The target was an excisionase family DNA binding protein from Pseudonocardiaceae, possibly a single domain of it.

Target sequence: MTADVPELLTYQQAADQLTMSVRSLRRLVNAGKVPHRRIGHLVRFTTDDLTEILASARIAPLPRSPRRPRH

Starting nanobody (VHH), numbered sequentially: QVQLVESGGGSVQAGGSLRLSCAASGVTSGILIMGWFRQAPGKQREFVAAIKISDGKTYYADSVKGRFTITRDNAKNTMYLQMDSLKPEDTAVYYCNAYVKLPGQLIKDYWGQGTQVTVSS

Here is the predicted structure of the unmutated complex.
Amino acid sequence: MTADVPELLTYQQAADQLTMSVRSLRRLVNAGKVPHRRIGHLVRFTTDDLTEILASARIAPLPRSPRRPRH
Amino acid sequence: QVQLVESGGGSVQAGGSLRLSCAASGVTSGILIMGWFRQAPGKQREFVAAIKISDGKTYYADSVKGRFTITRDNAKNTMYLQMDSLKPEDTAVYYCNAYVKLPGQLIKDYWGQGTQVTVSS
């Protein structure tokens, strides 16, 4: 009975983990610059989507990100 | 208390090879990304390579493509950087880095203490 379905995160949950505002994350989604899921009219993110966004930020920093790799 | 421990650094002549290792301990929820950064004297820390744990996708800085290969142990939580065709410009302290998923849907990055790589001409 243990759920094996990937956890789906809302805009707010994803933005919190990425240390960015929802407005900024929504802008990136609307511009087609970050991976996401659409379920009906809702936008959601998997952990893998967030991982890809974080990996991409290591190579090319995201706009207005409050966090950068240190040193 | 996540800890990352690098090893395998040392001195080699140009054209030589080294293999770095990074062992992660204290991980309870899972590692999302492991990777390497480096910092040469007087320069900012720069990205070298990373591997996404879920699917094994790899990422490389342009300066190391074709010479460095990042891999991960099948037993998890240990990754390697094979460095071939080393150049004096690769001289730096190499840092292991990981993004770890924590309880409460938090993601946090962790850093090792670094291992010195010196490439002499």

All structures and effects on binding described here were computed, not measured.

## Variant 1: position 32

Swap: isoleucine in place of Leu32, in the binder's CDR1. Predicted hold on the target: neither tighter nor looser. The nanobody had no reliable placement on the target with either isomer, so there were no contacts to compare. The starting sequence remained the working design.

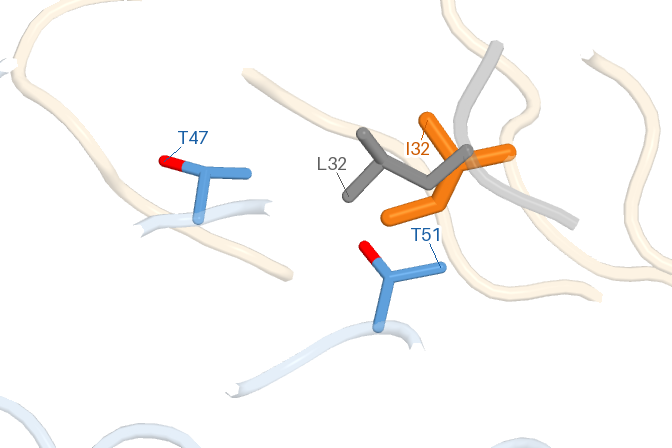
Isoleucine (orange) in place of Leu32 (gray), with target Thr47 and Thr51 in blue. Only one of the repeated predictions is pictured each time, with dashes for its possible hydrogen bonds; the description keeps to bonds found in a majority of the models.

## Variant 2: position 59

With phenylalanine in place of Tyr59, in CDR2, predicted binding stayed about the same. The swap removed a hydroxyl and kept the ring, but the binding mode remained unresolved, so it said little about either group. Tyr59 stayed.

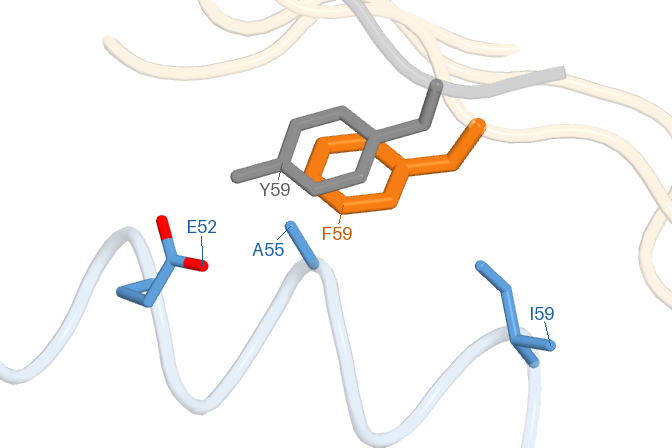
Phenylalanine in place of Tyr59, with target Glu52, Ala55 and Ile59.

## Variant 3: positions 106 and 109

Given isoleucine in place of Leu106 and glutamate in place of Asp109, both in CDR3, the complex was predicted to be more stable. A credible binding mode emerged, although Ile106 only grazed target Gln17 and Glu109 scarcely reached target Arg58. The longer acid may have approached the positive arginine more easily, but neither swap could be credited separately. Both entered the working design.

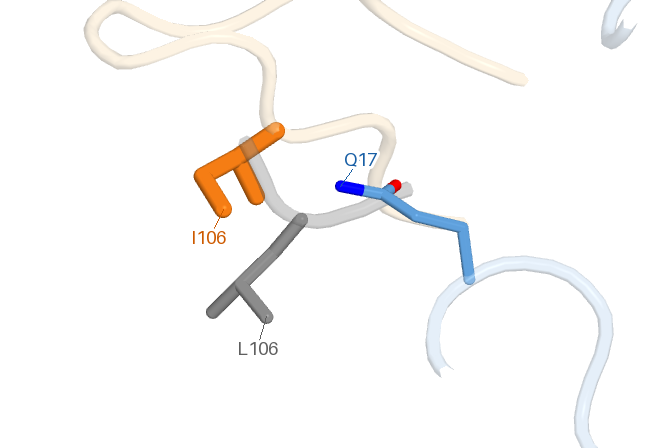
Isoleucine in place of Leu106, with target Gln17.

## Variant 4: position 52

Swap: tyrosine in place of Lys52, in CDR2. Predicted hold: much looser. Lys52 had rested against target Thr51 and formed a salt bridge with target Glu52. With tyrosine, the binder could no longer be placed reliably, probably because a bulky neutral ring could not replace that charge pairing. Lys52 was retained.

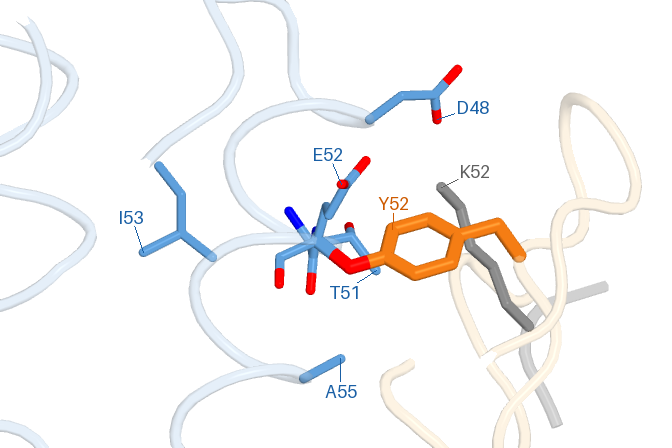
Tyrosine in place of Lys52, with target Asp48, Thr51 and Glu52.

## Variant 5: position 33

For leucine in place of Ile33, in CDR1, predicted binding improved greatly. Ile33 had touched target Thr51, Leu54 and Ala55, whereas Leu33 touched only Ala55. Nearby, however, binder Leu32 now met target Thr51, and binder Ser54 gained a hydrogen bond to target Asp48. Moving the side chain's branch away from the backbone may have let both loops settle against the target helix. Leu33 was carried forward.

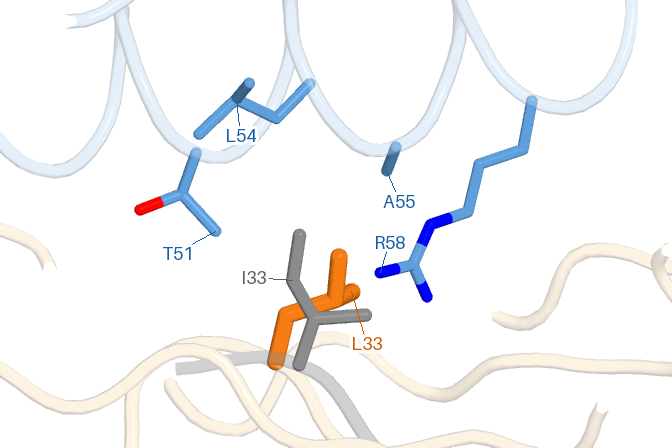
Leucine in place of Ile33, with target Thr51, Leu54, Ala55 and Arg58.

## Variant 6: position 33

Once the binder had aspartate in place of Leu33, the modelled complex was far less stable. Leucine had covered target Ala55, while aspartate left no dependable binding mode. An alanine methyl offers a carboxylate nothing in exchange for lost water, so burying a charge there was probably costly. Leu33 stayed.

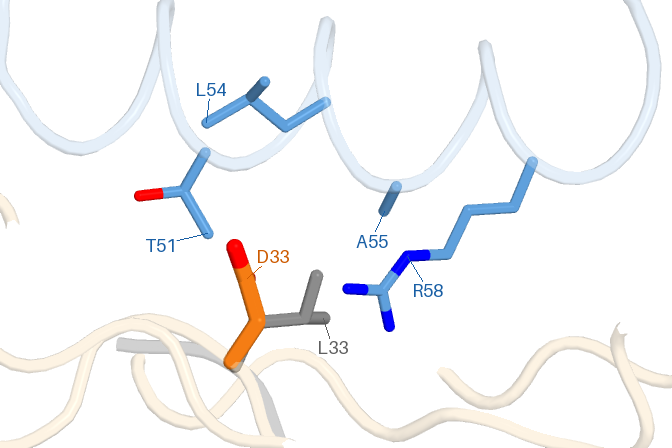
Aspartate in place of Leu33, overlaid on the earlier design's pose, with target Thr51, Leu54 and Ala55.

## Variant 7: position 99

Swap: leucine in place of Tyr99, in CDR3. Predicted hold: tighter. Tyrosine had lain against target Leu54 and Arg58, and leucine kept only the Leu54 contact. A compact aliphatic group may have matched that hydrophobic residue better, or left the arginine more room. Leu99 joined the working design.

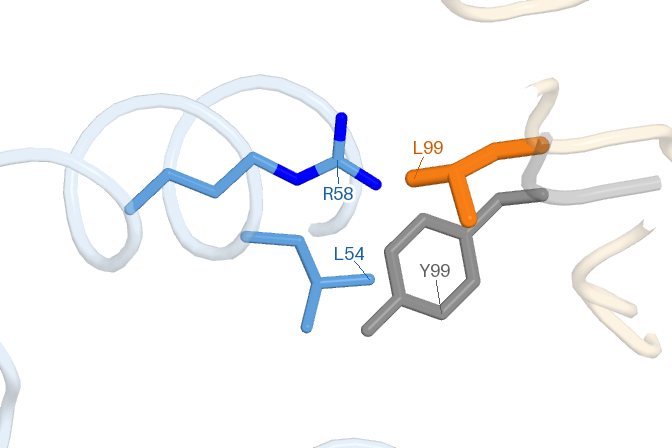
Leucine in place of Tyr99, with target Leu54 and Arg58.

## Variant 8: position 97

With aspartate in place of Asn97, in CDR3, computed binding held steady. A hydrogen bond to target Arg58 became a salt bridge. The added attraction was perhaps offset by the greater cost of stripping water from a charged group. The working design kept Asn97.

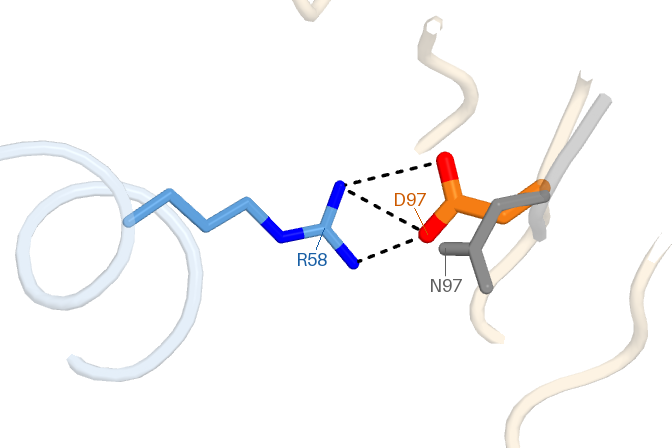
Aspartate in place of Asn97, with target Arg58.

## Variant 9: position 29

Given histidine in place of Ser29, in CDR1, the complex was expected to be about as stable as before. Neither residue made a persistent contact with the target, which probably explained the indifference to a larger side chain. The swap was not kept.

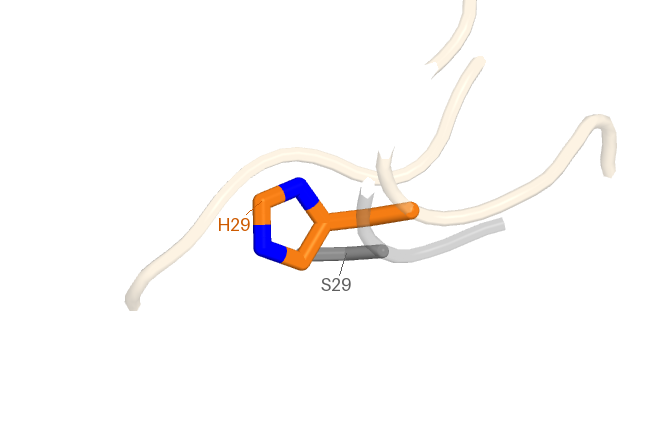
Histidine in place of Ser29, with no target residue near enough to be shown.

## Variant 10: position 59

Swap: methionine in place of Tyr59. Predicted hold: much looser. In the working design, this CDR2 tyrosine hydrogen-bonded to target Glu52 and lay across target Ala55 and Ile59. Methionine preserved only the Ala55 contact, suggesting that a flexible hydrophobic chain could not stand in for a broad ring with a polar tip. Tyr59 stayed.

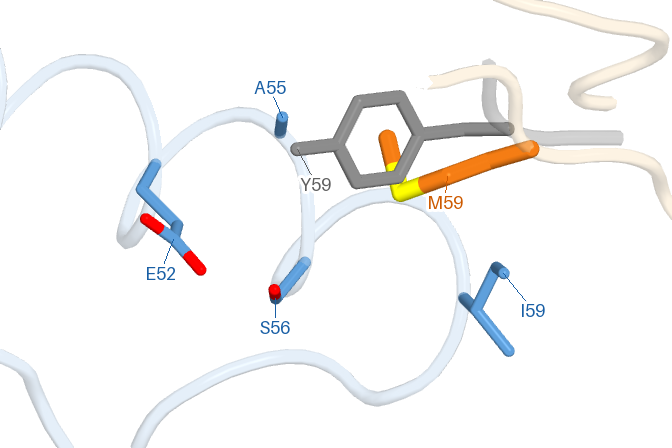
Methionine in place of Tyr59, with target Glu52, Ala55, Ser56 and Ile59.

## Variant 11: position 107

For leucine in place of Ile107, in CDR3, predicted binding worsened. The backbone hydrogen bond to target Gln17 and the contact with target Leu50 survived, but the contact with target Leu54 was lost. Binder Leu32 and Leu99 picked up target Thr47 and Thr51, respectively, without making up the difference. Isoleucine's shape seemed better suited to spanning the two target leucines, and it was retained.

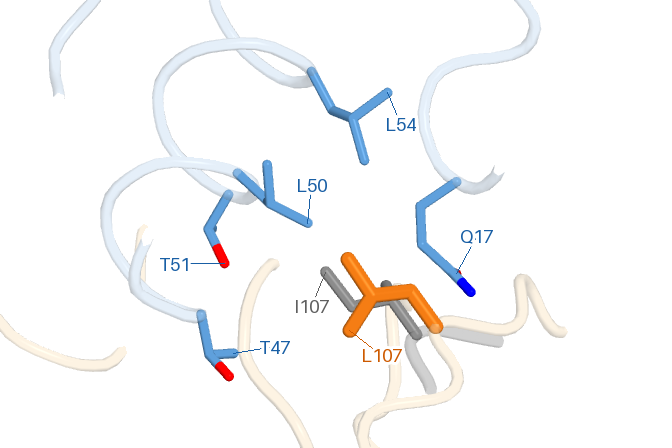
Leucine in place of Ile107, with target Gln17, Leu50 and Leu54.

## Variant 12: positions 32 and 59

Once the binder had glutamate in place of Leu32 and histidine in place of Tyr59, the modelled complex was far less stable. No trustworthy arrangement remained. Glutamate put a negative charge where leucine had met target Thr51, on a helix already bearing Asp48 and Glu52. Histidine offered a smaller, more polar ring to target Ala55 and Ile59. Either could have been responsible, and both were dropped.

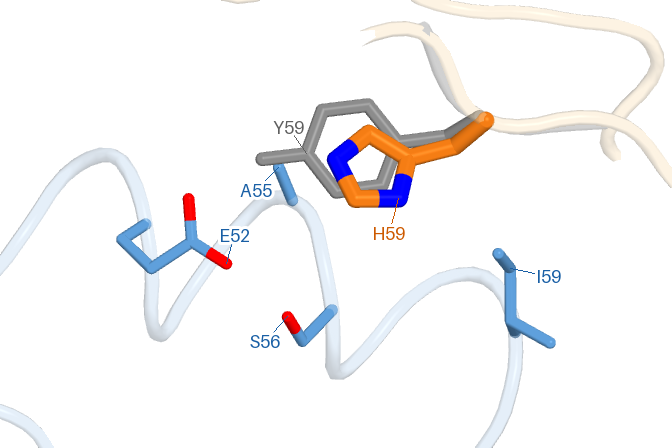
Histidine in place of Tyr59, overlaid on the earlier design's pose, with target Glu52, Ala55 and Ile59.

## Variant 13: positions 32 and 107

Swaps: tryptophan in place of Leu32 and tyrosine in place of Ile107. Predicted hold: much looser. The aliphatic residues had fitted against the target helix, Leu32 at its Thr51 and Ile107 at its Leu50 and Leu54. With two large rings, the binder's position became uncertain. Crowding was plausible, though it could not be traced to one site. Neither swap was kept.

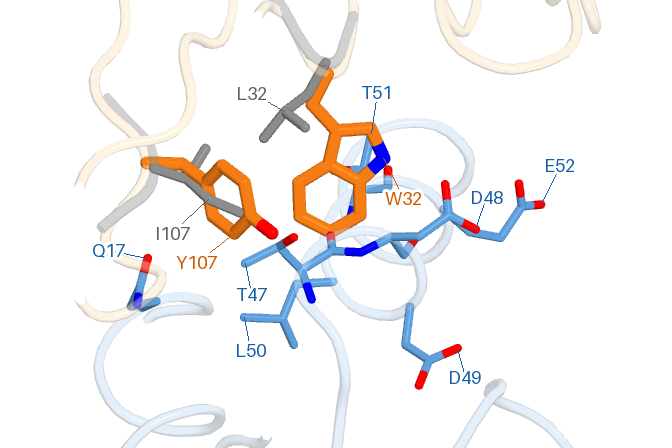
Tryptophan in place of Leu32 and tyrosine in place of Ile107, overlaid on the earlier design's pose, with target Gln17, Thr47, Leu50 and Thr51.

## Variant 14: positions 59 and 109

With asparagine in place of Tyr59 and leucine in place of Glu109, predicted binding worsened sharply, and no clear binding mode survived. In the working design, Glu109 formed a salt bridge with target Arg58, which leucine could not reproduce. Asparagine was probably too short to span target Glu52, Ala55 and Ile59 as tyrosine had. The two effects could not be separated, and both swaps were discarded.

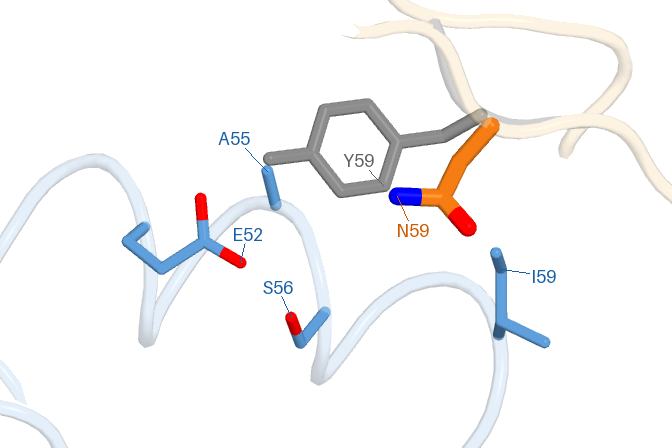
Asparagine in place of Tyr59, overlaid on the earlier design's pose, with target Glu52, Ala55 and Ile59.

## Variant 15: position 59

Given glycine in place of Tyr59, the complex was predicted to be far less stable. Removing the side chain ended its contacts with target Glu52, Ala55 and Ile59. Binder Ile107 also lost touch with target Leu54, suggesting that the ring helped seat the nanobody beyond CDR2. The working design was unchanged.

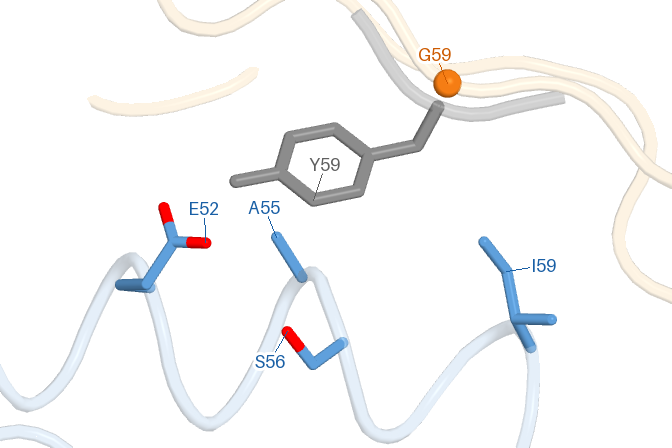
Glycine in place of Tyr59, with target Glu52, Ala55, Ser56 and Ile59.

## Variant 16: position 59

Swap: tryptophan in place of Tyr59. Predicted hold: neither tighter nor looser. The indole covered target Glu52, Ala55 and Ile59 and hydrogen-bonded to target Ser56 instead of Glu52, while binder Lys52 gained packing against target Asp48. A large aromatic with a hydrogen-bond donor apparently supplied what methionine and glycine had lacked. With no clear gain, Tyr59 stayed.

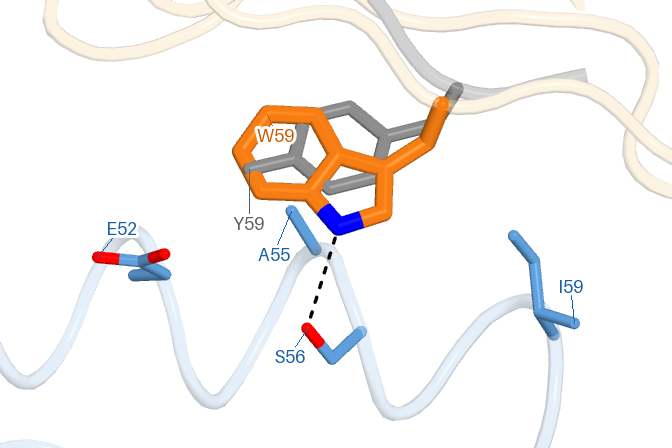
Tryptophan in place of Tyr59, with target Glu52, Ala55, Ser56 and Ile59.

## Variant 17: positions 97 and 107

For tryptophan in place of Asn97 and valine in place of Ile107, computed binding worsened greatly. Trp97 leaned on target Arg58 without asparagine's hydrogen bond. Val107 kept its links to target Gln17 and Leu54 but traded target Leu50 for Thr47, and binder Leu99 gained target Thr51.

In CDR2, Lys52 came off target Thr51, Ser54 lost its hydrogen bond to target Asp48, and Lys57 lost its salt bridge to target Glu52. One or both CDR3 swaps may therefore have shifted the whole binder. Neither was adopted.

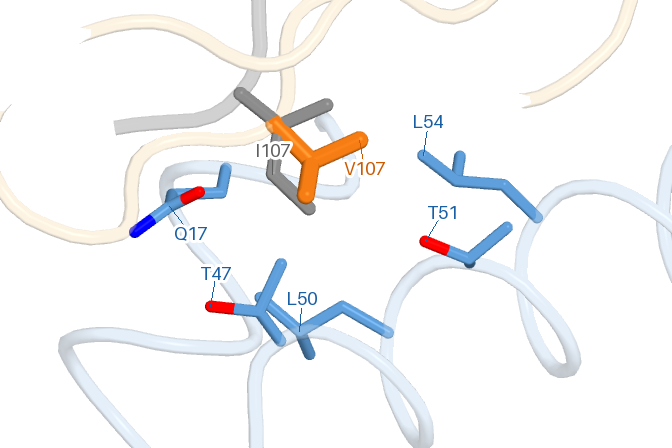
Valine in place of Ile107, with target Gln17, Thr47, Leu50 and Leu54.

## Variant 18: positions 33 and 107

Once the binder had isoleucine in place of Leu33 and leucine in place of Ile107, the modelled complex was far less stable. Leu107 merely brushed target Gln17 and Leu54, losing the backbone hydrogen bond and the contact with target Leu50, although binder Gln105 gained a hydrogen bond to target Glu7.

Ile33 touched target Thr51 and Ala55, just as Leu33 did by this stage, so its own contacts explained nothing. Still, the predicted loss exceeded that from Leu107 alone, consistent with the earlier preference for Leu33. Both swaps were dropped.

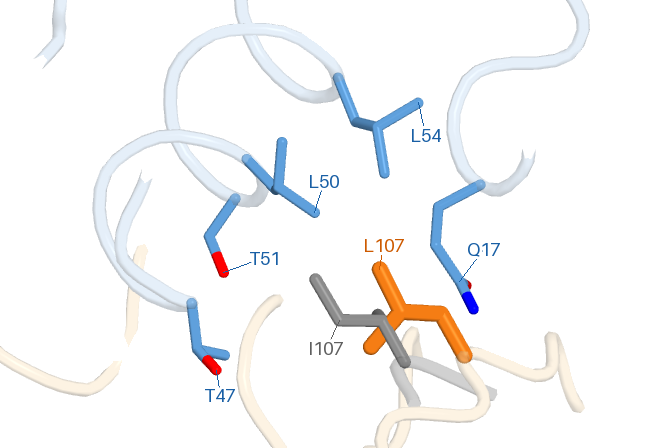
Leucine in place of Ile107, with target Gln17, Leu50 and Leu54.

## Variant 19: position 105

Swap: asparagine in place of Gln105, in CDR3. Predicted hold: about the same. Both amides lay against target Glu7 and Leu9, and both residues bonded through their backbone to target Gln17. Asparagine hydrogen-bonded to the target backbone at Glu7 instead of Leu8 and also touched target Thr47. This target loop seemed to accept either length, and Gln105 stayed.

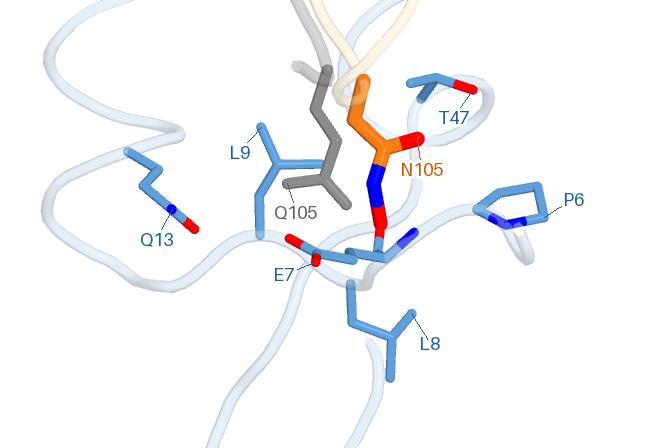
Asparagine in place of Gln105, with target Glu7, Leu8, Leu9 and Thr47.

## The final design

The best design overall was variant 7, with leucine in place of Ile33, leucine in place of Tyr99, isoleucine in place of Leu106 and glutamate in place of Asp109. It was predicted to bind far better than the starting nanobody, with moderate confidence in the modelled interface.

Final sequence: QVQLVESGGGSVQAGGSLRLSCAASGVTSGILLMGWFRQAPGKQREFVAAIKISDGKTYYADSVKGRFTITRDNAKNTMYLQMDSLKPEDTAVYYCNALVKLPGQIIKEYWGQGTQVTVSS

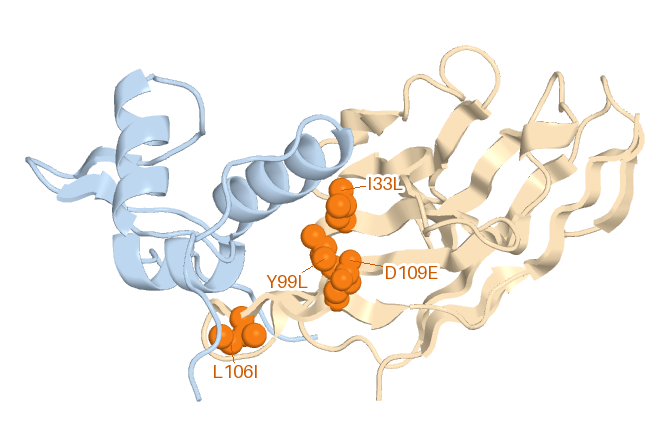
The whole final complex, with the target pale blue, the binder pale orange and side chains that differ from the start as orange spheres.

## What the predictions favored

Along the target's helical face of Leu50, Thr51, Leu54 and Ala55, the predictions favored medium-sized aliphatic side chains: leucine at binder positions 32, 33 and 99, and isoleucine at 107. Branching mattered, since positions 33 and 107 preferred opposite isomers. Binder position 59 did best with tyrosine or tryptophan, covering target Ala55 and Ile59 while making a hydrogen bond.

Around this patch, the favored design matched the target's charges. Binder Lys52, Ser54 and Lys57 engaged the acidic pair of target Asp48 and Glu52. Binder Glu109 and either asparagine or aspartate at 97 engaged target Arg58, against which framework Phe37 and Phe47 also rested. An amide at binder position 105 met the target loop from Glu7 to Leu9, and the binder backbone at 105 and 107 bonded to target Gln17.

The predictions argued against aspartate at binder position 33, tyrosine in place of Lys52, loss of the large ring at 59, and leucine at 107. Glutamate or tryptophan at 32, tryptophan at 97, tyrosine or valine at 107, and leucine at 109 also appeared in poor variants, but only in paired swaps, so the case against each was less certain.